Q: The target is an HPt (histidine-containing phosphotransfer) domain-containing protein from Flavobacteriaceae: MIYNLDKINELAEGDNDFIMAVVGVFLEEVPQDLAELEVALRQKNFESVYKLAHKIKPNVDLLGMEDTRKIALNIETLGKKGKSEEAEITRLVPLLKEDINQVVSELKNDFSF

The starting antibody Fv, with its heavy (HC) and light (LC) chains each numbered sequentially, is: VH: QVELVQSGAEVKKPGESLKISCKGSGYTFTSRAIGWVRQAPGKGLEWMGIIRPSDSHVRYSPSFQGQVTISADKSISTAYLQWSSLKASDTAMYYCATRLRGGLAFAYWGQGTLVTVSS VL: DIALTQPASVSGSPGQSITISCTGTSSDVSLLNFVSWYQQHPGKAPKLMIYDVSNRASGVSNRFSGSKSGNTASLTISGLQAEDEADYYCSSIDVATGLYVFGGGTKLTVL

The two are predicted to dock like this:
Amino acid sequence: MIYNLDKINELAEGDNDFIMAVVGVFLEEVPQDLAELEVALRQKNFESVYKLAHKIKPNVDLLGMEDTRKIALNIETLGKKGKSEEAEITRLVPLLKEDINQVVSELKNDFSF
Amino acid sequence: QVELVQSGAEVKKPGESLKISCKGSGYTFTSRAIGWVRQAPGKGLEWMGIIRPSDSHVRYSPSFQGQVTISADKSISTAYLQWSSLKASDTAMYYCATRLRGGLAFAYWGQGTLVTVSS
Amino acid sequence: DIALTQPASVSGSPGQSITISCTGTSSDVSLLNFVSWYQQHPGKAPKLMIYDVSNRASGVSNRFSGSKSGNTASLTISGLQAEDEADYYCSSIDVATGLYVFGGGTKLTVL
């Protein structure tokens, strides 16, 4: 599993409805945010790239995906610098996508969505 | 209806112990965490800690760690806030609150327990 | 540690709109996603008004709305009424530590 529920369980304090709500929001929003990030990169809109990476970052962090969080943080940091970092951003975005696709598959399998 | 009923006001001297209570009804007591919030006279709200009643796991604010004990007795649907030795600075209103189902916000609040500590 | 900064007071006249801000001290501890707003009248327990940034609690008037931009959450009250005069607190949780925090509170006066 690429994710764990340690942070979510600590916050939930036994409230399974909270766990389901967090997973549901992730599945509804994060794939769309990633798709928009990919469009923004193709359009060389680095402001949108870093804002979307910033938005994705806390969601993968909540799922204990530390390496994925670091990728999102790197994309955000480089996107704030803009065009000069385009090559490295272009290398990192597929890695973020792979992790997000993996966790979406795992969450759908592990939860009734 | 979710309801939290707290024990009555207390007048104490410095150095005395105290245990105040918060009884929950209208919901499954073990399904929602209970937080404790302090409000000193004329001051704002301060989160003290939260308990998971199913296993009594407690998380404390750093400001209150070691200063109070939070506990629960799930057989009577009751949470507690306890001091082993009260200080004058413990004079405050103390609220218990439980969370909205499926969220982290405190949706239901007890009426408060006023604790007055003076010589 | 996360801290939430609110203005000490705001005022408005009946029928006006007002906004109360709540600003966090660190963007990387992140989660104004769980910002809630509480109303407290004198001598009463706090009442949840808004949770998860923008969701109204049950029975709360649609005159109350919440939003977030960057590291600042906002409570907006439209059509201000005399009964809206109260103290307002924002609150959030630091996901990394699981610690709740309250803002210092804002006294709303209706003139």

A: All structures and binding effects discussed here are computed predictions, and none has been measured.

Q: With the starting design as the reference, what does HC G102Y do in CDR-H3?

A: The starting antibody cannot be placed reliably on the target, so the glycine's contacts are unknown. The variant is predicted to bind worse. Its placement is also uncertain, leaving no contacts to explain the cost of the large ring.

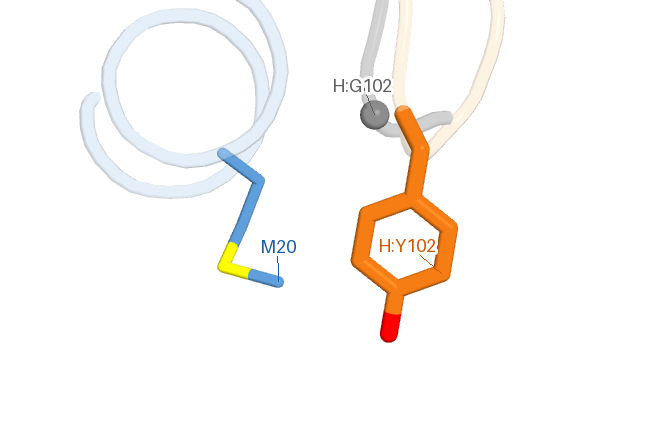
HC G102Y near target Met20, with the old binder laid onto the new pose, the old side chain in gray, the new one in orange and target residues in blue. Here and below, any dashes link polar atoms that lie close in one sampled model; a bond that most other predictions lack is treated as absent in the text.

Q: What about LC L31A in CDR-L1?

A: The leucine's partners are likewise unknown. Trimming it is predicted to be neutral. The alanine makes no consistent contact with the target, and the reference stays the same.

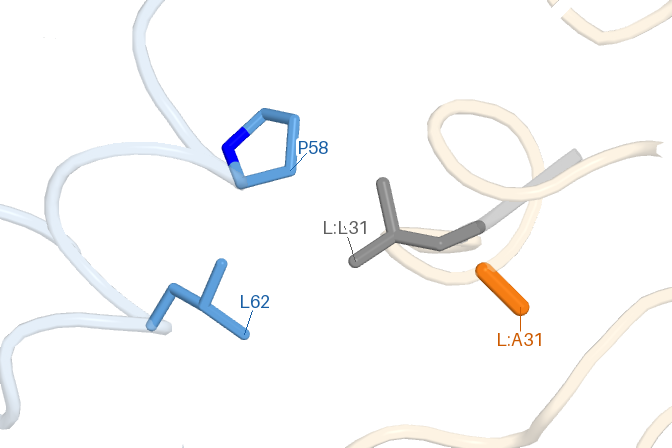
LC L31A near target Pro58 and Leu62.

Q: How does HC R101N/G102L fare?

A: These CDR-H3 neighbours have no assignable contacts in the reference. Together the substitutions are predicted to impair binding. The pose remains unresolved, and either the lost charge or the lost glycine flexibility could be responsible.

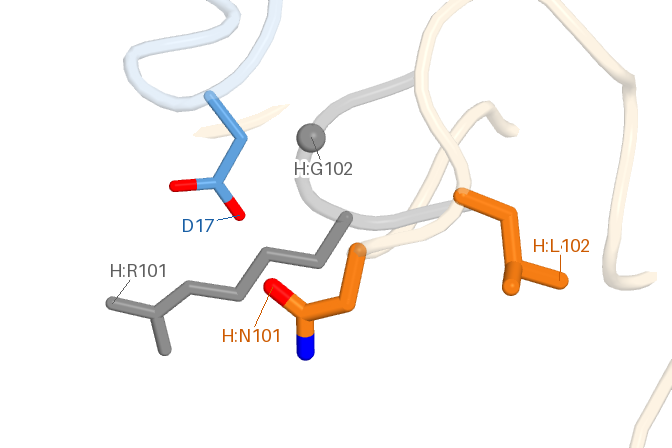
HC R101N/G102L near target Asp17, with the old binder laid onto the new pose.

Q: And HC R99Y, in the same loop?

A: An arginine whose partners are uncertain gives way to an uncharged aromatic residue. The result is a predicted loss. With no dependable pose before or after, the structures offer no reason for it.

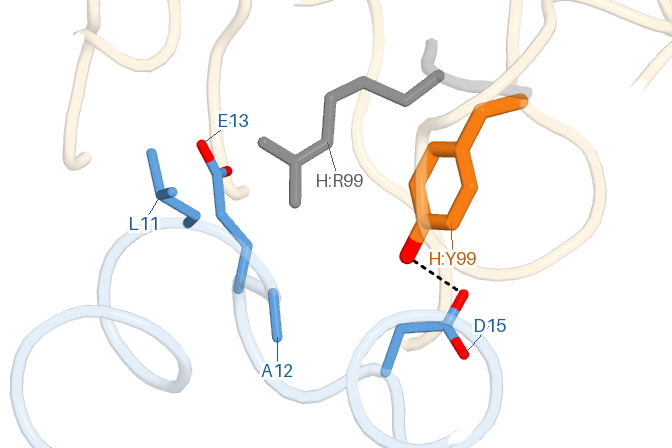
HC R99Y with target Leu11, Ala12, Glu13 and Asp15.

Q: What happens with a tyrosine in CDR-H1, HC S31Y?

A: What the small serine touches cannot be established. This variant is predicted to bind worse too. Its position on the target is no clearer, so the cause is unknown, and the starting design remains the reference.

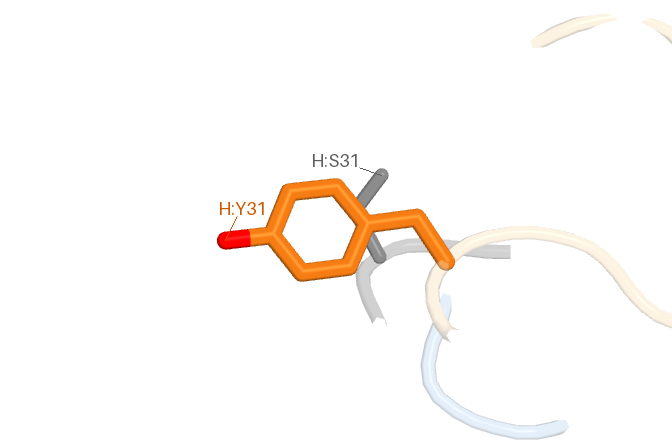
HC S31Y, with no target residue close enough to be drawn.

Q: What does LC G98L do in CDR-L3?

A: It puts a branched hydrophobic side chain in place of a glycine with undetermined contacts. The predicted gain is large, and this variant becomes the reference. The antibody now takes a defined pose, with LC Leu98 resting against target Lys7, Glu10 and Leu11.

Those three residues lie on one face of a helix. Although lysine and glutamate have charged tips, their hydrocarbon stems can form a nonpolar patch with a neighbouring leucine. The new side chain probably anchors the loop by covering that patch, which glycine cannot do.

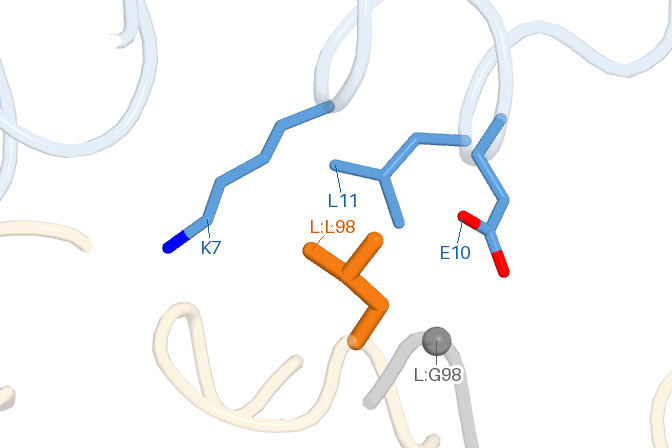
LC G98L with target Lys7, Glu10 and Leu11.

Q: How about LC V95I, a few residues away?

A: LC Val95 lies against target Asp61 and Leu62, while its backbone forms a hydrogen bond with target Lys7. Isoleucine is predicted to improve binding, and it joins LC Leu98 in the reference.

The residue keeps the same partners, but contacts shift around it. The backbones of LC Ser27 and LC Gly70 gain hydrogen bonds to target Lys57 and His54 respectively, and LC Asn33 meets target Pro58, while LC Phe34 leaves target Val22. The extra carbon may fill the space more snugly and adjust how the light chain sits.

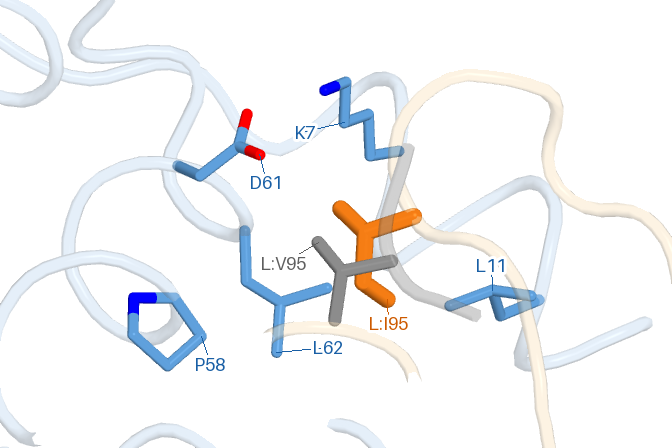
LC V95I among target Lys7, Leu11, Pro58, Asp61 and Leu62.

Q: What is the effect of HC R99L?

A: In this reference, HC Arg99 donates hydrogen bonds to the backbone of target Leu11 and Ala12 and leans on target Glu13. With leucine, the modelled interface deteriorates sharply.

HC Leu99 finds no lasting partner. Target Glu13 also loses its contact with HC Ala33 and its salt bridge to HC Arg59, and ends up near the like-charged HC Asp55. HC Arg52 gains a hydrogen bond to the backbone of target Asn9, but LC Ser27 loses its bond to target Lys57. The likely explanation is that arginine caps the exposed carbonyls at the end of a target helix, a job that needs both reach and hydrogen-bond donors.

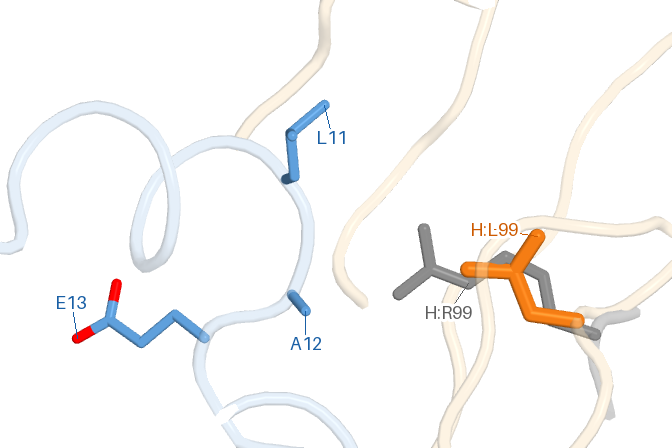
HC R99L beside target Leu11, Ala12 and Glu13.

Q: Does LC V29Y change anything?

A: This CDR-L1 valine only grazes target Lys57. The substitution is predicted to be neutral and is not kept. The tyrosine merely brushes target His54, while the contacts of HC Arg101 with target Asp17, LC Asn33 with target Pro58 and LC Gly70 with target His54 disappear. The position seems too peripheral for a large ring to find useful packing.

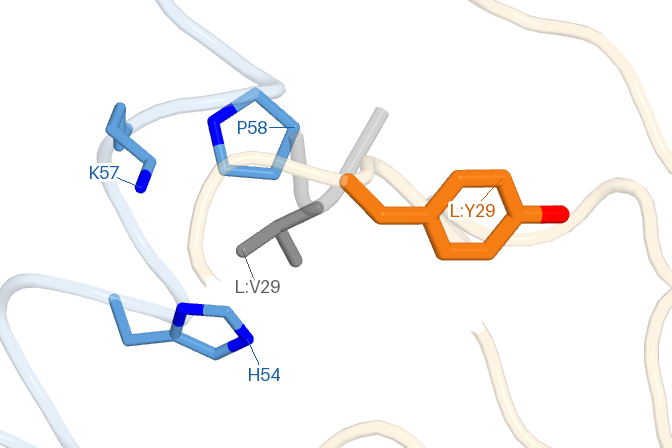
LC V29Y near target His54, Lys57 and Pro58.

Q: What about HC R52K together with LC N33L?

A: HC Arg52, in CDR-H2, lies along target Glu13 and forms a salt bridge with it, and LC Asn33, in CDR-L1, touches target Pro58. The variant is predicted to bind about as well as the reference, which stays unchanged.

The lysine still touches Glu13 but lacks the salt bridge. The leucine keeps the Pro58 contact, and LC Phe34 regains target Val22. Both substitutions may be tolerated, or a loss from one may cancel a gain from the other.

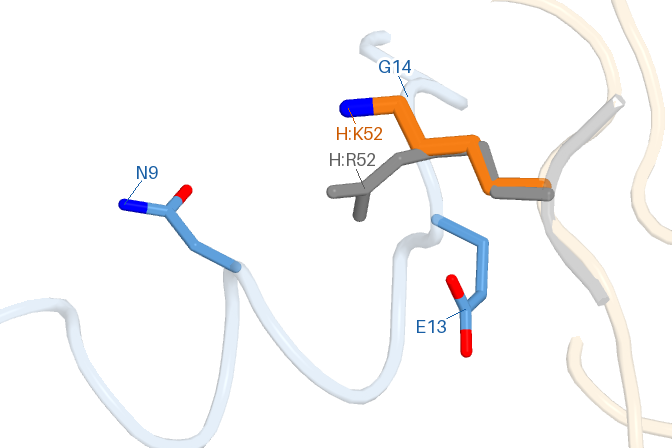
HC R52K with target Asn9, Glu13 and Gly14.

Q: How does HC R59Y fare, also in CDR-H2?

A: HC Arg59 rests on target Glu10 and forms salt bridges with both Glu10 and Glu13. Tyrosine brings a large predicted loss. The antibody can no longer be placed reliably, probably because a neutral ring cannot replace a positive charge shared between two carboxylates.

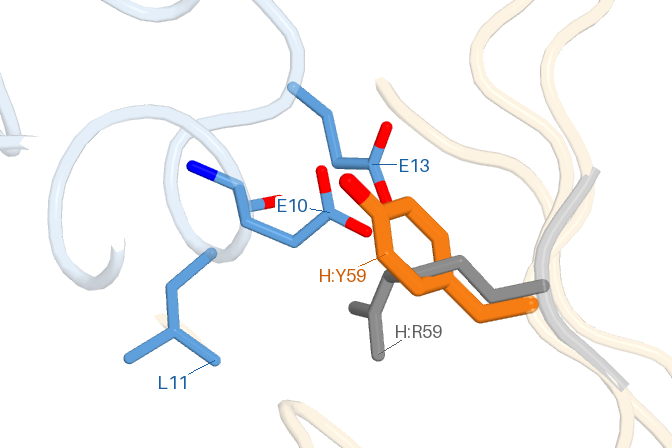
HC R59Y near target Glu10, Leu11 and Glu13, with the variant laid onto the reference pose.

Q: And if that side chain is removed altogether, with HC R59G?

A: The same arginine, paired with the two target glutamates, now gives way to the smallest residue. This variant is also predicted to bind far worse.

The glycine makes no stable contact. HC Ser54 picks up a hydrogen bond to target Glu13, but HC Ala33 and HC Arg99 both part from that glutamate, and HC Arg99 loses its bond to target Ala12. Since a large and a tiny replacement both cost so much, the missing charge is a likelier cause than crowding.

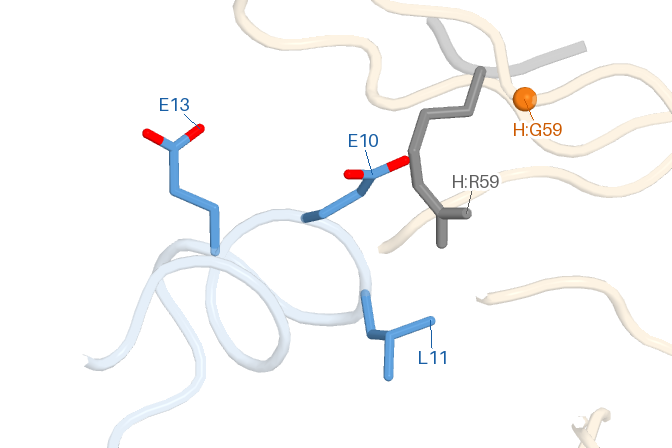
HC R59G near target Glu10, Leu11 and Glu13.

Q: What does HC G102Y do in the current reference, combined with LC N33L?

A: HC Gly102 bonds through its backbone to target Asp15, and LC Asn33 sits against target Pro58. The pair is predicted to be deleterious.

Both contacts survive, and the tyrosine reaches target Asp17, but HC Arg101 loses its packing against that aspartate. Suspicion falls on the tyrosine, which is also unfavorable alone in the starting design, although this variant does not separate the two substitutions.

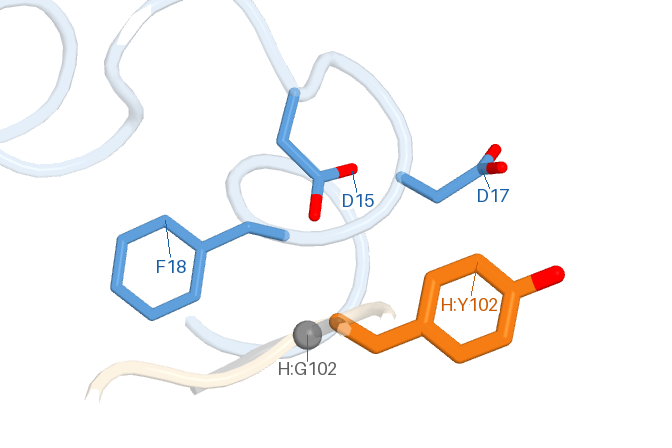
HC G102Y with target Asp15, Asp17 and Phe18.

Q: What about a smaller, polar residue there, HC G102N alone?

A: The glycine's contact is again its backbone hydrogen bond to target Asp15. Asparagine is predicted to impair binding. Like tyrosine, it preserves that bond and touches target Asp17, while HC Arg101 loses its packing there.

Every variant with a side chain at HC position 102 shows a predicted loss. Glycine may allow a loop shape that other residues disfavor, or simply leave room for the neighbouring arginine.

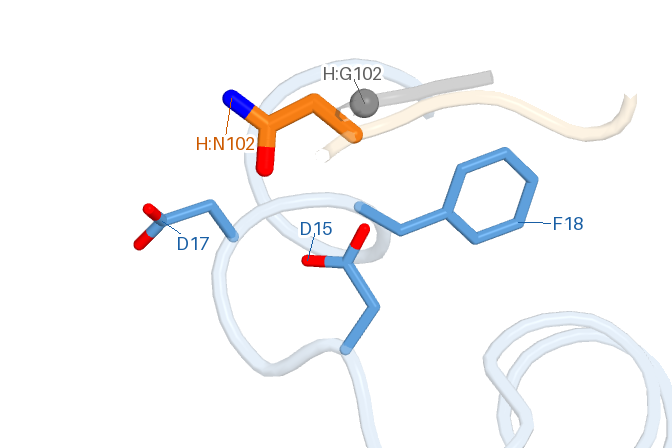
HC G102N with target Asp15, Asp17 and Phe18.

Q: What happens with LC L98D?

A: LC Leu98 covers target Lys7, Glu10 and Leu11. With aspartate, the antibody is predicted to bind much worse, and its pose becomes uncertain. One might expect the acid to pair with Lys7, but it would also sit beside Glu10 and against a hydrophobic leucine. Taken with the result for glycine, this suggests that the site needs nonpolar bulk.

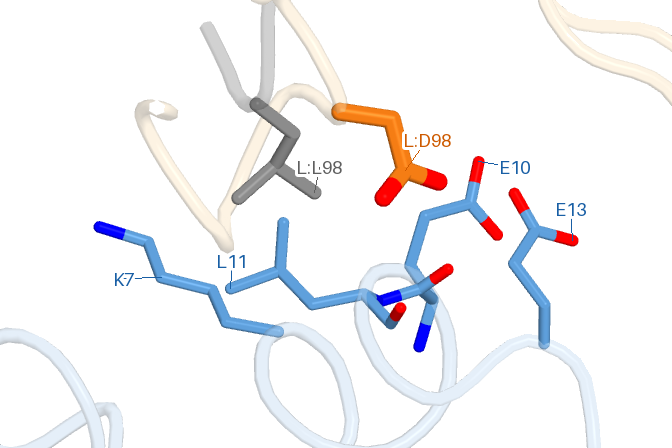
LC L98D near target Lys7, Glu10, Leu11 and Glu13, with the variant laid onto the reference pose.

Q: How does HC R99K with LC S30G compare?

A: HC Arg99 holds the backbone of target Leu11 and Ala12 and touches Glu13, while LC Ser30, in CDR-L1, contacts target Pro58. The modelled interface deteriorates.

Lysine retains only the bond to Leu11, and the glycine just skims target His54. LC Leu31 takes over at Pro58 as LC Asn33 leaves it, and the backbone bonds from LC Gly70 to target His54 and from LC Ile95 to target Lys7 are lost. A single amine probably cannot span two carbonyls as arginine's guanidinium does, though the light-chain substitution may share the blame.

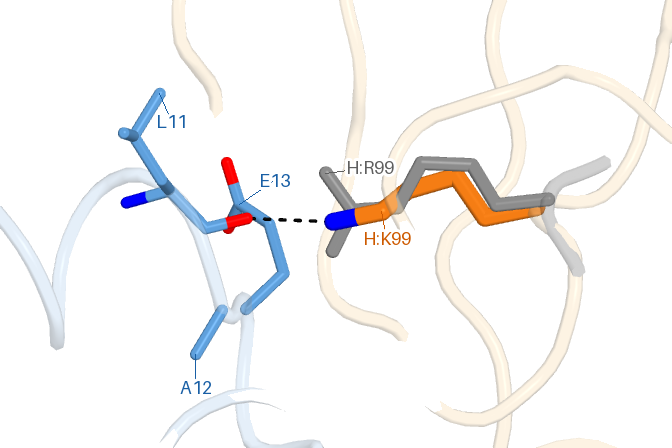
HC R99K beside target Leu11, Ala12 and Glu13.

Q: And HC G103S with LC V29A?

A: HC Gly103, in CDR-H3, has only marginal contact with target Asp15 and Phe18, as LC Val29 does with target Lys57. The combination is predicted to be beneficial and becomes the reference.

The serine's contacts are just as light as the glycine's, and the alanine has no regular partner. Nearby, LC Asp28 gains a salt bridge to target Lys57, while LC Gly70 loses its bond to target His54. The smaller residue may let CDR-L1 settle into that charge pair, or serine may steady CDR-H3, but neither substitution can be credited alone.

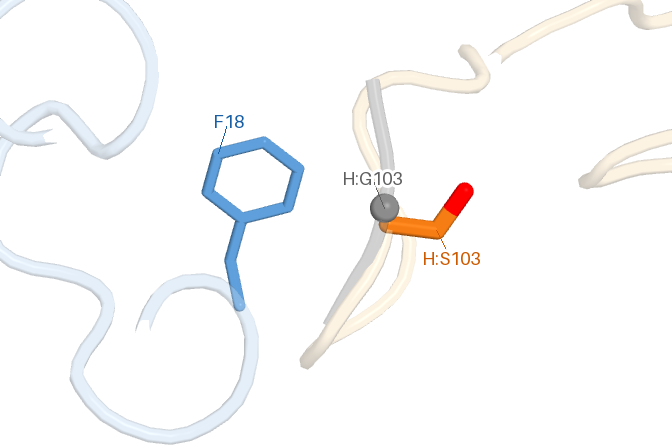
HC G103S near target Phe18.

Q: Which design comes out best overall?

A: It carries HC G103S and LC V29A/V95I/G98L, and is predicted to bind far better than the starting design, with a confidently modelled interface. Its sequence is: VH: QVELVQSGAEVKKPGESLKISCKGSGYTFTSRAIGWVRQAPGKGLEWMGIIRPSDSHVRYSPSFQGQVTISADKSISTAYLQWSSLKASDTAMYYCATRLRGSLAFAYWGQGTLVTVSS VL: DIALTQPASVSGSPGQSITISCTGTSSDASLLNFVSWYQQHPGKAPKLMIYDVSNRASGVSNRFSGSKSGNTASLTISGLQAEDEADYYCSSIDIATLLYVFGGGTKLTVL

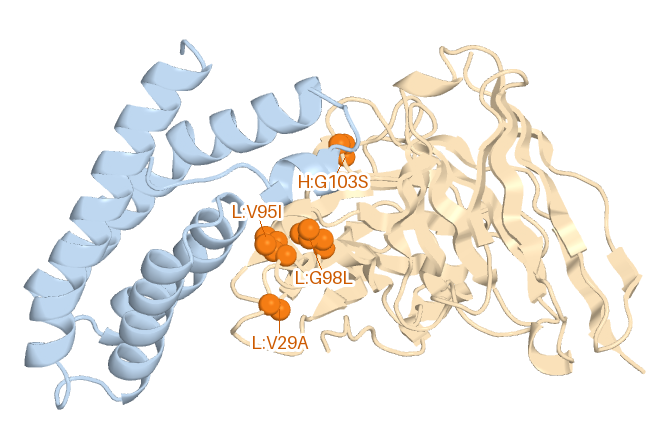
The whole final complex, with the target in pale blue, the binder in pale orange and the side chains that differ from the start as orange spheres.

Q: What does this target want from a binder?

A: The predictions favor hydrophobic packing on the target's helices, bordered by matched charges. Leucine at LC position 98, covering target Lys7, Glu10 and Leu11, gives the largest predicted gain, and isoleucine is preferred to valine at LC position 95, against target Pro58, Asp61 and Leu62. LC Phe34, LC Ile93 and HC Leu104 extend the packing over target Leu11, Phe18, Val22 and Leu62, although no variant tests them.

On the polar side, the models favor arginine at HC position 59, to pair with target Glu10 and Glu13, and at HC position 99, to bond with the backbone of target Leu11 and Ala12. Further salt bridges join HC Arg101 to target Asp17, LC Asp28 to target Lys57 and HC Arg52 to target Glu13, though lysine appears tolerable at HC position 52.

The predictions argue against replacing HC Arg59 or HC Arg99, putting glycine or aspartate at LC position 98, or adding a side chain to HC Gly102, even one that makes a new contact of its own.